The target is the LuxR C-terminal-related transcriptional regulator from Tritonibacter mobilis, possibly a single domain of it.

Target sequence: MGLSDMNLQVLRLKAQGLRMKEILYEIKRDNPKTVDNHMQRIRKALGTRNDMETIQRAAKLGLLQEDSLHAHQIGPQLYDALRLR

Starting antibody Fv, numbered sequentially along each chain: VH: DVQLQESGPSLVKPSQTLSLTCSVTGDSVTSDDWSWIRKFPGNRLEYMGYVDSDGYTYYNPSLKSRISITRDTSKNQYYLDLNSVTTEDTATYYCANGELQYWGQGTLVTVSA VL: DIVLTQSPATLSVTPGNSVSLSCRASQSVDTYLHWYQQKSHESPRLLIKADNRRASGIPSRFSGSGSGTDFTLSINSVETEDFGMYFCQQAVGNLVTFGGGTKLEIK

The predicted pose of the binder on its target:
Amino acid sequence: MGLSDMNLQVLRLKAQGLRMKEILYEIKRDNPKTVDNHMQRIRKALGTRNDMETIQRAAKLGLLQEDSLHAHQIGPQLYDALRLR
Amino acid sequence: DVQLQESGPSLVKPSQTLSLTCSVTGDSVTSDDWSWIRKFPGNRLEYMGYVDSDGYTYYNPSLKSRISITRDTSKNQYYLDLNSVTTEDTATYYCANGELQYWGQGTLVTVSA
Amino acid sequence: DIVLTQSPATLSVTPGNSVSLSCRASQSVDTYLHWYQQKSHESPRLLIKADNRRASGIPSRFSGSGSGTDFTLSINSVETEDFGMYFCQQAVGNLVTFGGGTKLEIK
């Protein structure tokens, strides 16, 4: 699975619940297309259809940082899904 | 500081391929996205496309069958190829980074028989 | 395509006076609208970034405002060096588009 460093940075920020403005600030970019393109490539690589499904699968594959799996960082629904494995 | 410089022919004949080079200094060509933009007579700007930091490309649909953007990481350069040009492709061509913050000085390309 | 419509096409101003330039988007670009200045024989110069933030090194007499579809570039107390073309630009999606430009000229 060939995810780039930028792919992973964007994915991890999404998993933390950051909004578009906050993600752009952290990666030092100014245009939403950058974030959207990286997420689209991650969705293709993981075989998912939306961001929530992508974050859930990435968590199962161990692609997220450990602290991004806490409920307040990844949302209760995703957190519960990870615990059902 | 990031600097960009276009180079290539100033005159191209119709039906030929327009080929331009952008030389990048002050940053690695793999550290950013890199764009081509052109300005037609009459001050109309057109975004042509980009190659991103992962090597993926996006092309303006109006140009998609004719355009190719590539890069050479060892030379720290990226390139524009525009096939089958006509006089309507006469414009000043700019290279720029993905955020369009750093621009080259521009190079006028005239397409004429 | 997101179409950006700038008005007026030409704006004549006496140095020292203030002006406002309009950019309207055909659909919402949220706050992701940029402004550029281009003087004769020069490359475009980024003035205002997304969320109405001035780019580094841009004088405080330049300011951006607006969100969604209606955006304004304001130049307070125009100086002689400010004359030239002004373009708005969006890159919400992959197809980046520019406005048709406003020419700022001396009255």

The structures and outcomes described here were computed, and are predictions that no measurement has verified.

The first round tried light-chain N94S in CDR-L3, where the asparagine had hydrogen-bonded to target N37. One would expect this variant to bind about as tightly as the starting design, which stayed in place. The serine lost that bond and only grazed target K33, but neighbouring loop residues rearranged around target P32 and K33, perhaps making up the difference.

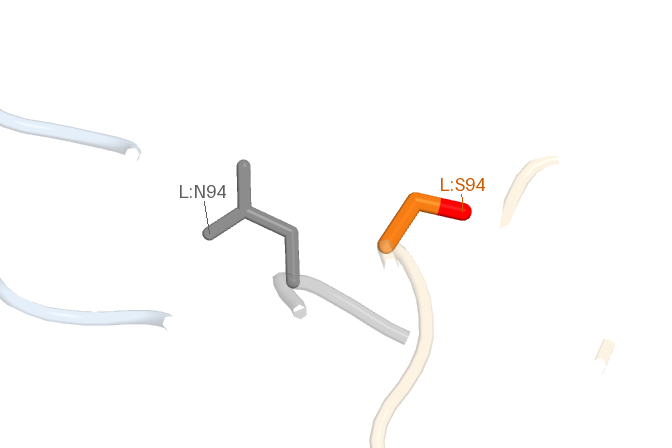
Light-chain N94S, with the old binder overlaid on the new pose, the old side chain gray and the new one orange; target residues, blue in these close-ups, are too distant to appear. Here and below, any dashes link polar atoms that lie close in one sampled model; the text counts only contacts that most of the models share.

Next came heavy-chain Y50P in CDR-H2, replacing another hydrogen-bond partner of target N37. The predicted effect on binding was negative. Proline made no lasting target contact, and the bond from light-chain N94 to N37 went too, as did the salt bridge from heavy-chain D33 to target R29. Proline's constrained backbone may have unsettled the site beyond the loss of the tyrosine.

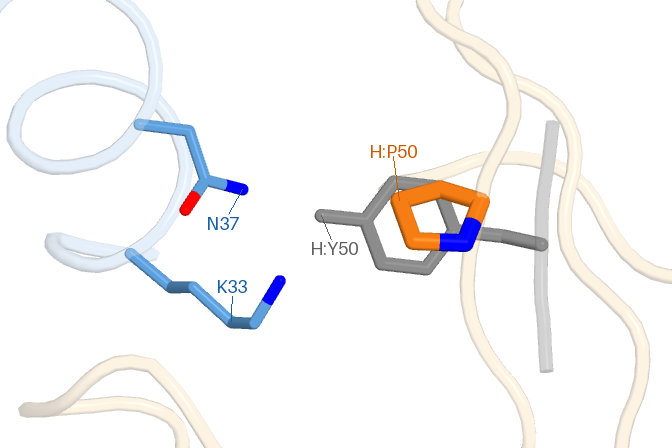
Heavy-chain Y50P, with target K33 and N37.

The following round made heavy-chain E99Q in CDR-H3. The glutamate had rested against target R29 and hydrogen-bonded to N31 and the backbone of D30, while lying close to D30's negative side chain. This change tended to improve binding in the model, and was carried forward. Glutamine gave up those hydrogen bonds and lay along target K28, R29 and D30. Heavy-chain D32 gained a salt bridge to R29, and heavy-chain D54 a hydrogen bond to target N7. Relief of charge repulsion probably outweighed the lost bonds.

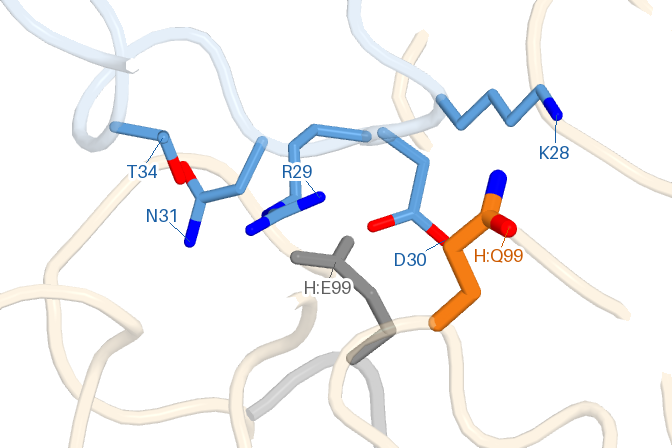
Heavy-chain E99Q, with target K28, R29, D30, N31 and T34.

Light-chain N94D then replaced an asparagine that by now leaned on target K33 as well as bonding to N37. Applied to the best design so far, it was predicted to disfavor binding. Aspartate formed a salt bridge with K33 but let go of N37, and heavy-chain Y58 lost its own bond to N37. An exposed salt bridge often earns little, and this one apparently did not pay for the rearrangement.

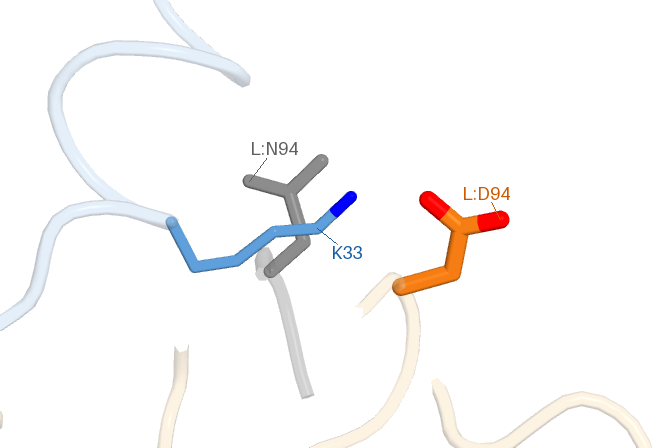
Light-chain N94D beside target K33, with the old binder overlaid on the new pose.

Heavy-chain Y58L removed a CDR-H2 tyrosine that hydrogen-bonded to target N37 and R41. One would expect this variant to bind far more weakly than the best design so far. Leucine found no steady partner, and light-chain N94 lost its hold on target K33 and N37. The tyrosine may therefore have supported the adjacent light-chain loop besides supplying a hydroxyl.

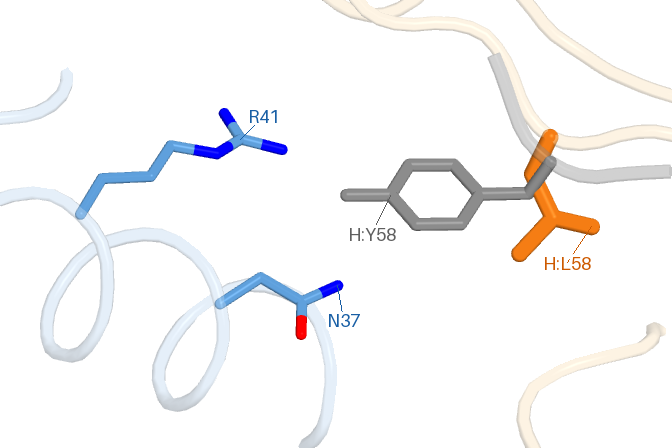
Heavy-chain Y58L, with target N37 and R41.

Nearby, heavy-chain Y56E exchanged a ring that lay against target R41 for an acid. The computed effect on binding was negative. Glutamate still touched R41 but formed no salt bridge. With heavy-chain D52 and D54 already pairing with that arginine, a flat aromatic surface probably served better than more negative charge.

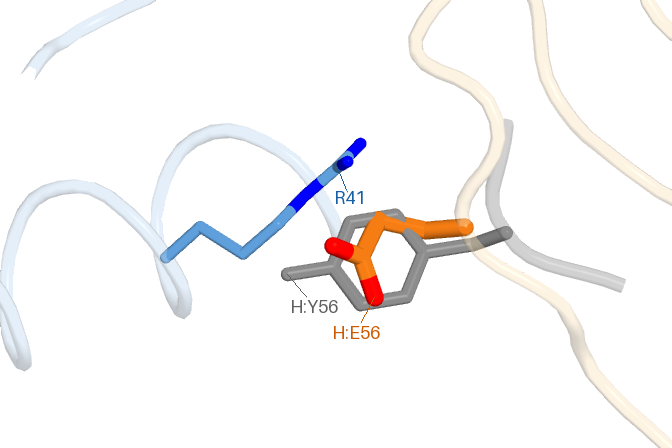
Heavy-chain Y56E, with target R41.

Back in CDR-L3, light-chain G93S added a side chain where glycine had made a backbone hydrogen bond to target N31. The model had this change improving binding, and it joined E99Q in the best design so far. Serine kept the backbone bond, and heavy-chain Y58 settled against target N37. The contacts explain little here, though serine may have steadied a flexible loop.

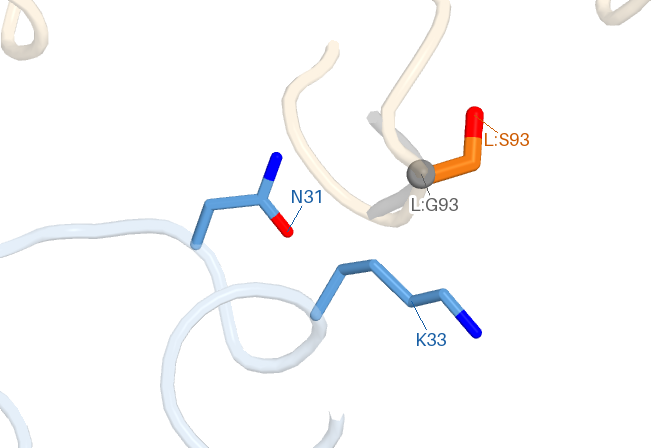
Light-chain G93S, with target N31 and K33.

Light-chain H34D, in CDR-L1, replaced a histidine that touched and hydrogen-bonded to target D30. Applied to the best design so far, it strongly disfavored predicted binding. The antibody adopted a different pose, with the aspartate hydrogen-bonded to target Y25 and salt-bridged to K28. An acid facing D30 probably made the original arrangement unfavorable.

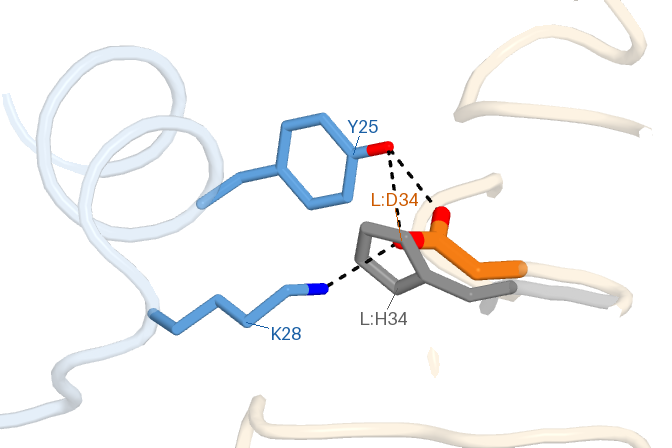
Light-chain H34D near target Y25 and K28, with the old binder overlaid on the new pose.

The next round tried heavy-chain Q99D, where glutamine lay against target R29 and D30. One would expect weaker binding from this variant than from the best design so far. Aspartate recovered the hydrogen bonds that glutamate had made to N31 and the D30 backbone, but again put like charges together. Both acids thus fared worse than the amide, supporting repulsion from D30 as the cause.

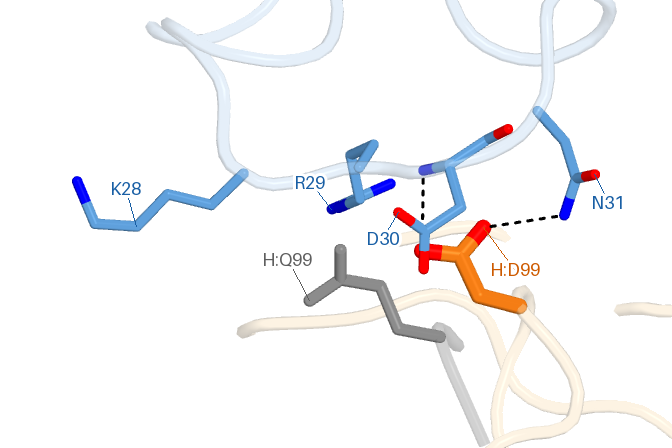
Heavy-chain Q99D, with target K28, R29, D30 and N31.

Light-chain S93T added a methyl group to the residue whose backbone bonded to target N31. Its predicted effect on binding was negative. Threonine lost that bond and merely brushed target K33, while heavy-chain Y58 came away from target N37. The branched side chain may have shifted the loop in this sequence context.

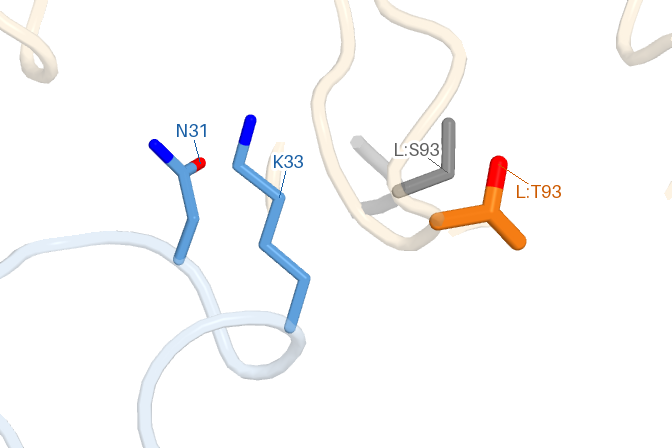
Light-chain S93T, with target N31 and K33.

Light-chain N94E revisited the asparagine that touched target K33 and hydrogen-bonded to N37. This change tended to improve modelled binding, and was kept. Glutamate held the N37 bond without forming a salt bridge to K33, and the backbone of light-chain A91 gained a bond to target N31. Heavy-chain Y58 lost its contacts with N37 and R41, so these were not indispensable. Since aspartate had fared worse, charge alone cannot explain the gain; the longer reach may have let the loop sit better.

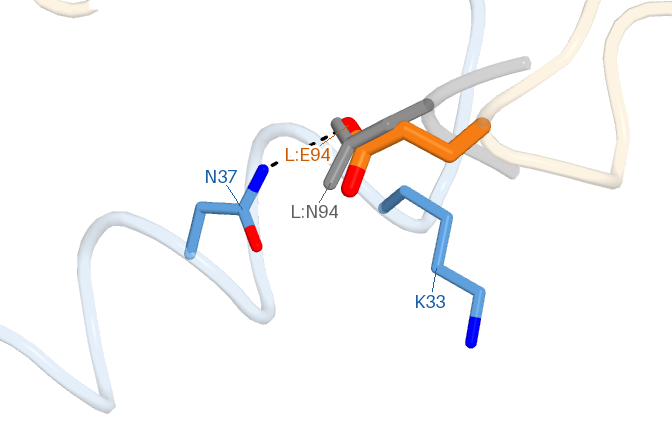
Light-chain N94E, with target K33 and N37.

In CDR-L2, light-chain R53V replaced an arginine that by then only skimmed target Y25. Applied to the best design so far, it was computed to be about neutral for binding, and was not adopted. Valine made no lasting contact, and light-chain H34 lost its hydrogen bond to target D30. The arginine seems to have become peripheral.

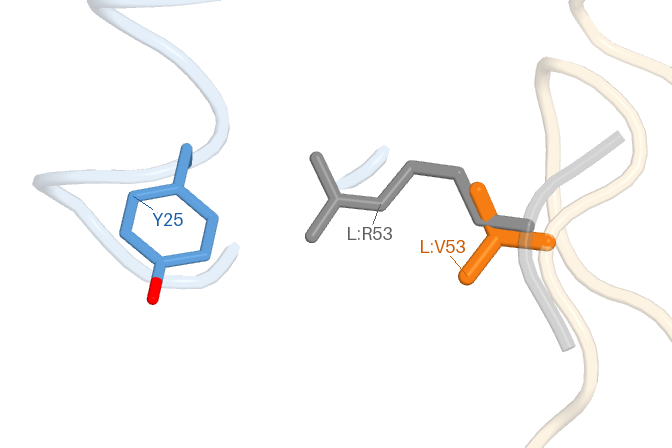
Light-chain R53V, with target Y25.

Light-chain Y32R replaced a CDR-L1 ring nestled against target K21, L24 and P32. One would expect this variant to bind more weakly than the best design so far. Arginine retained contact with P32 and bonded to the backbone of target D30, but left K21 and L24. Light-chain D30 and T31 also lost their grip on K21. A positive, flexible side chain probably suited this largely nonpolar patch beside a lysine poorly.

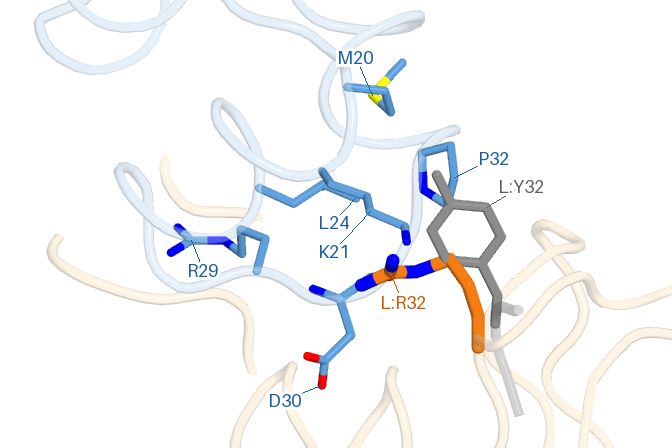
Light-chain Y32R, with target M20, K21, L24, R29, D30 and P32.

Heavy-chain V29I enlarged a CDR-H1 residue that had no steady contact with the target. The predicted effect on binding was essentially neutral, and valine stayed. Isoleucine did not engage the target either, as might be expected of a conservative change outside the contact surface.

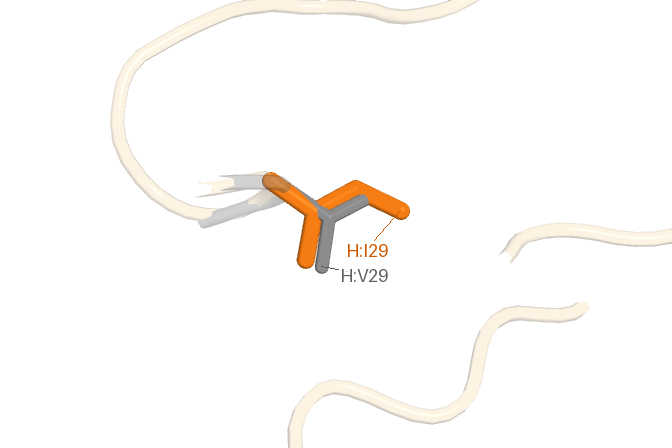
Heavy-chain V29I, with no target residue near enough to draw.

Heavy-chain D54S removed a CDR-H2 carboxylate that hydrogen-bonded to target S4 and N7 and formed a salt bridge with R41. In the model, this change greatly worsened binding. Serine held no target residue, and the antibody moved to another pose. The aspartate probably anchored this edge of the interface in a way that a short, neutral side chain could not.

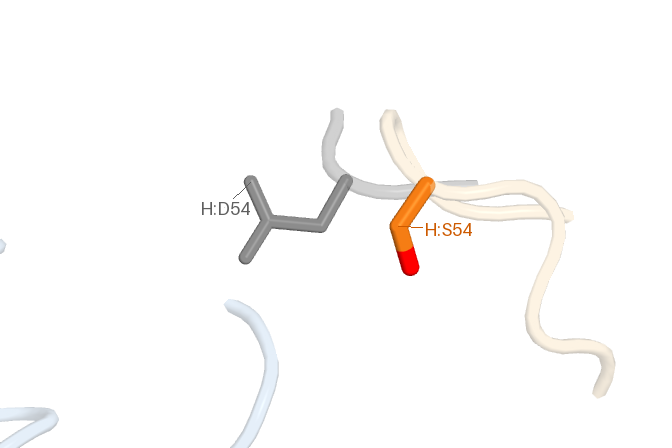
Heavy-chain D54S, with the old binder overlaid on the new pose and no target residue near enough to draw.

Light-chain S93T was then tried beside E94, again replacing a serine whose backbone bonded to target N31. Applied to the best design so far, it was predicted to be about neutral for binding, and serine was retained. This time threonine preserved the backbone bond. Its earlier cost may have depended on the neighbouring residue, or partly reflected variation between predictions.

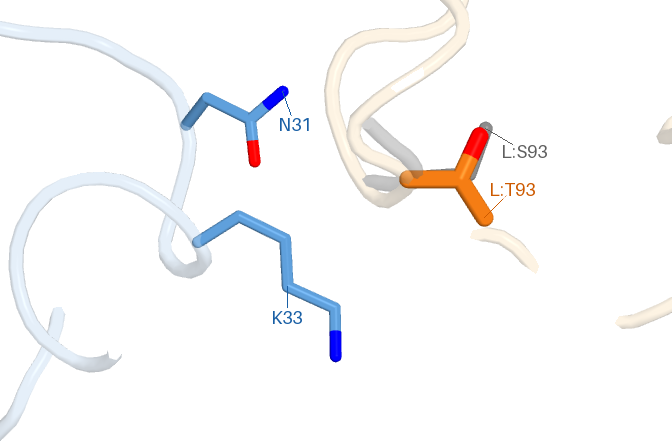
Light-chain S93T in the E94 background, with target N31 and K33.

The best design overall combined heavy-chain E99Q with light-chain G93S and N94E. It was predicted to bind far better than the starting antibody, with a confidently modelled interface.

Final sequence: VH: DVQLQESGPSLVKPSQTLSLTCSVTGDSVTSDDWSWIRKFPGNRLEYMGYVDSDGYTYYNPSLKSRISITRDTSKNQYYLDLNSVTTEDTATYYCANGQLQYWGQGTLVTVSA VL: DIVLTQSPATLSVTPGNSVSLSCRASQSVDTYLHWYQQKSHESPRLLIKADNRRASGIPSRFSGSGSGTDFTLSINSVETEDFGMYFCQQAVSELVTFGGGTKLEIK

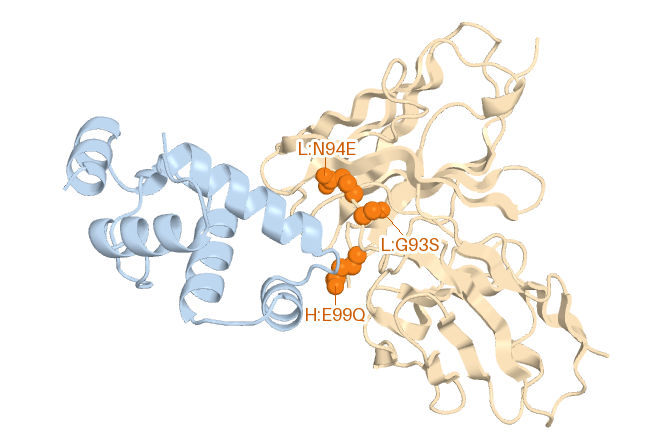
The final complex, with the target pale blue, the antibody pale orange and the side chains that differ from the start as orange spheres.

Taken together, the predictions favored acids facing the target's basic residues: heavy-chain D52 and D54 at R41, heavy-chain D32 and D33 at R29, and light-chain D30 at K21. Of these only D54 was tested, and it appeared to be an anchor. Near target D30 the preference reversed, with neutral glutamine favored at heavy-chain 99 and histidine at light-chain 34. Tyrosine was preferred at heavy-chain 56, against R41, and at light-chain 32, against K21, L24 and P32. In CDR-L3, the predictions favored serine at 93, with its backbone bonded to target N31, and glutamate at 94, reaching N37.

They argued against acids beside target D30, aspartate at light-chain 94, and charged replacements for those contact tyrosines. Proline at heavy-chain 50 and leucine at heavy-chain 58 were also disfavored, although neither original tyrosine held a steady target contact in the final model. A new salt bridge or hydrogen bond was not enough to improve predicted binding when the surrounding contacts suffered for it.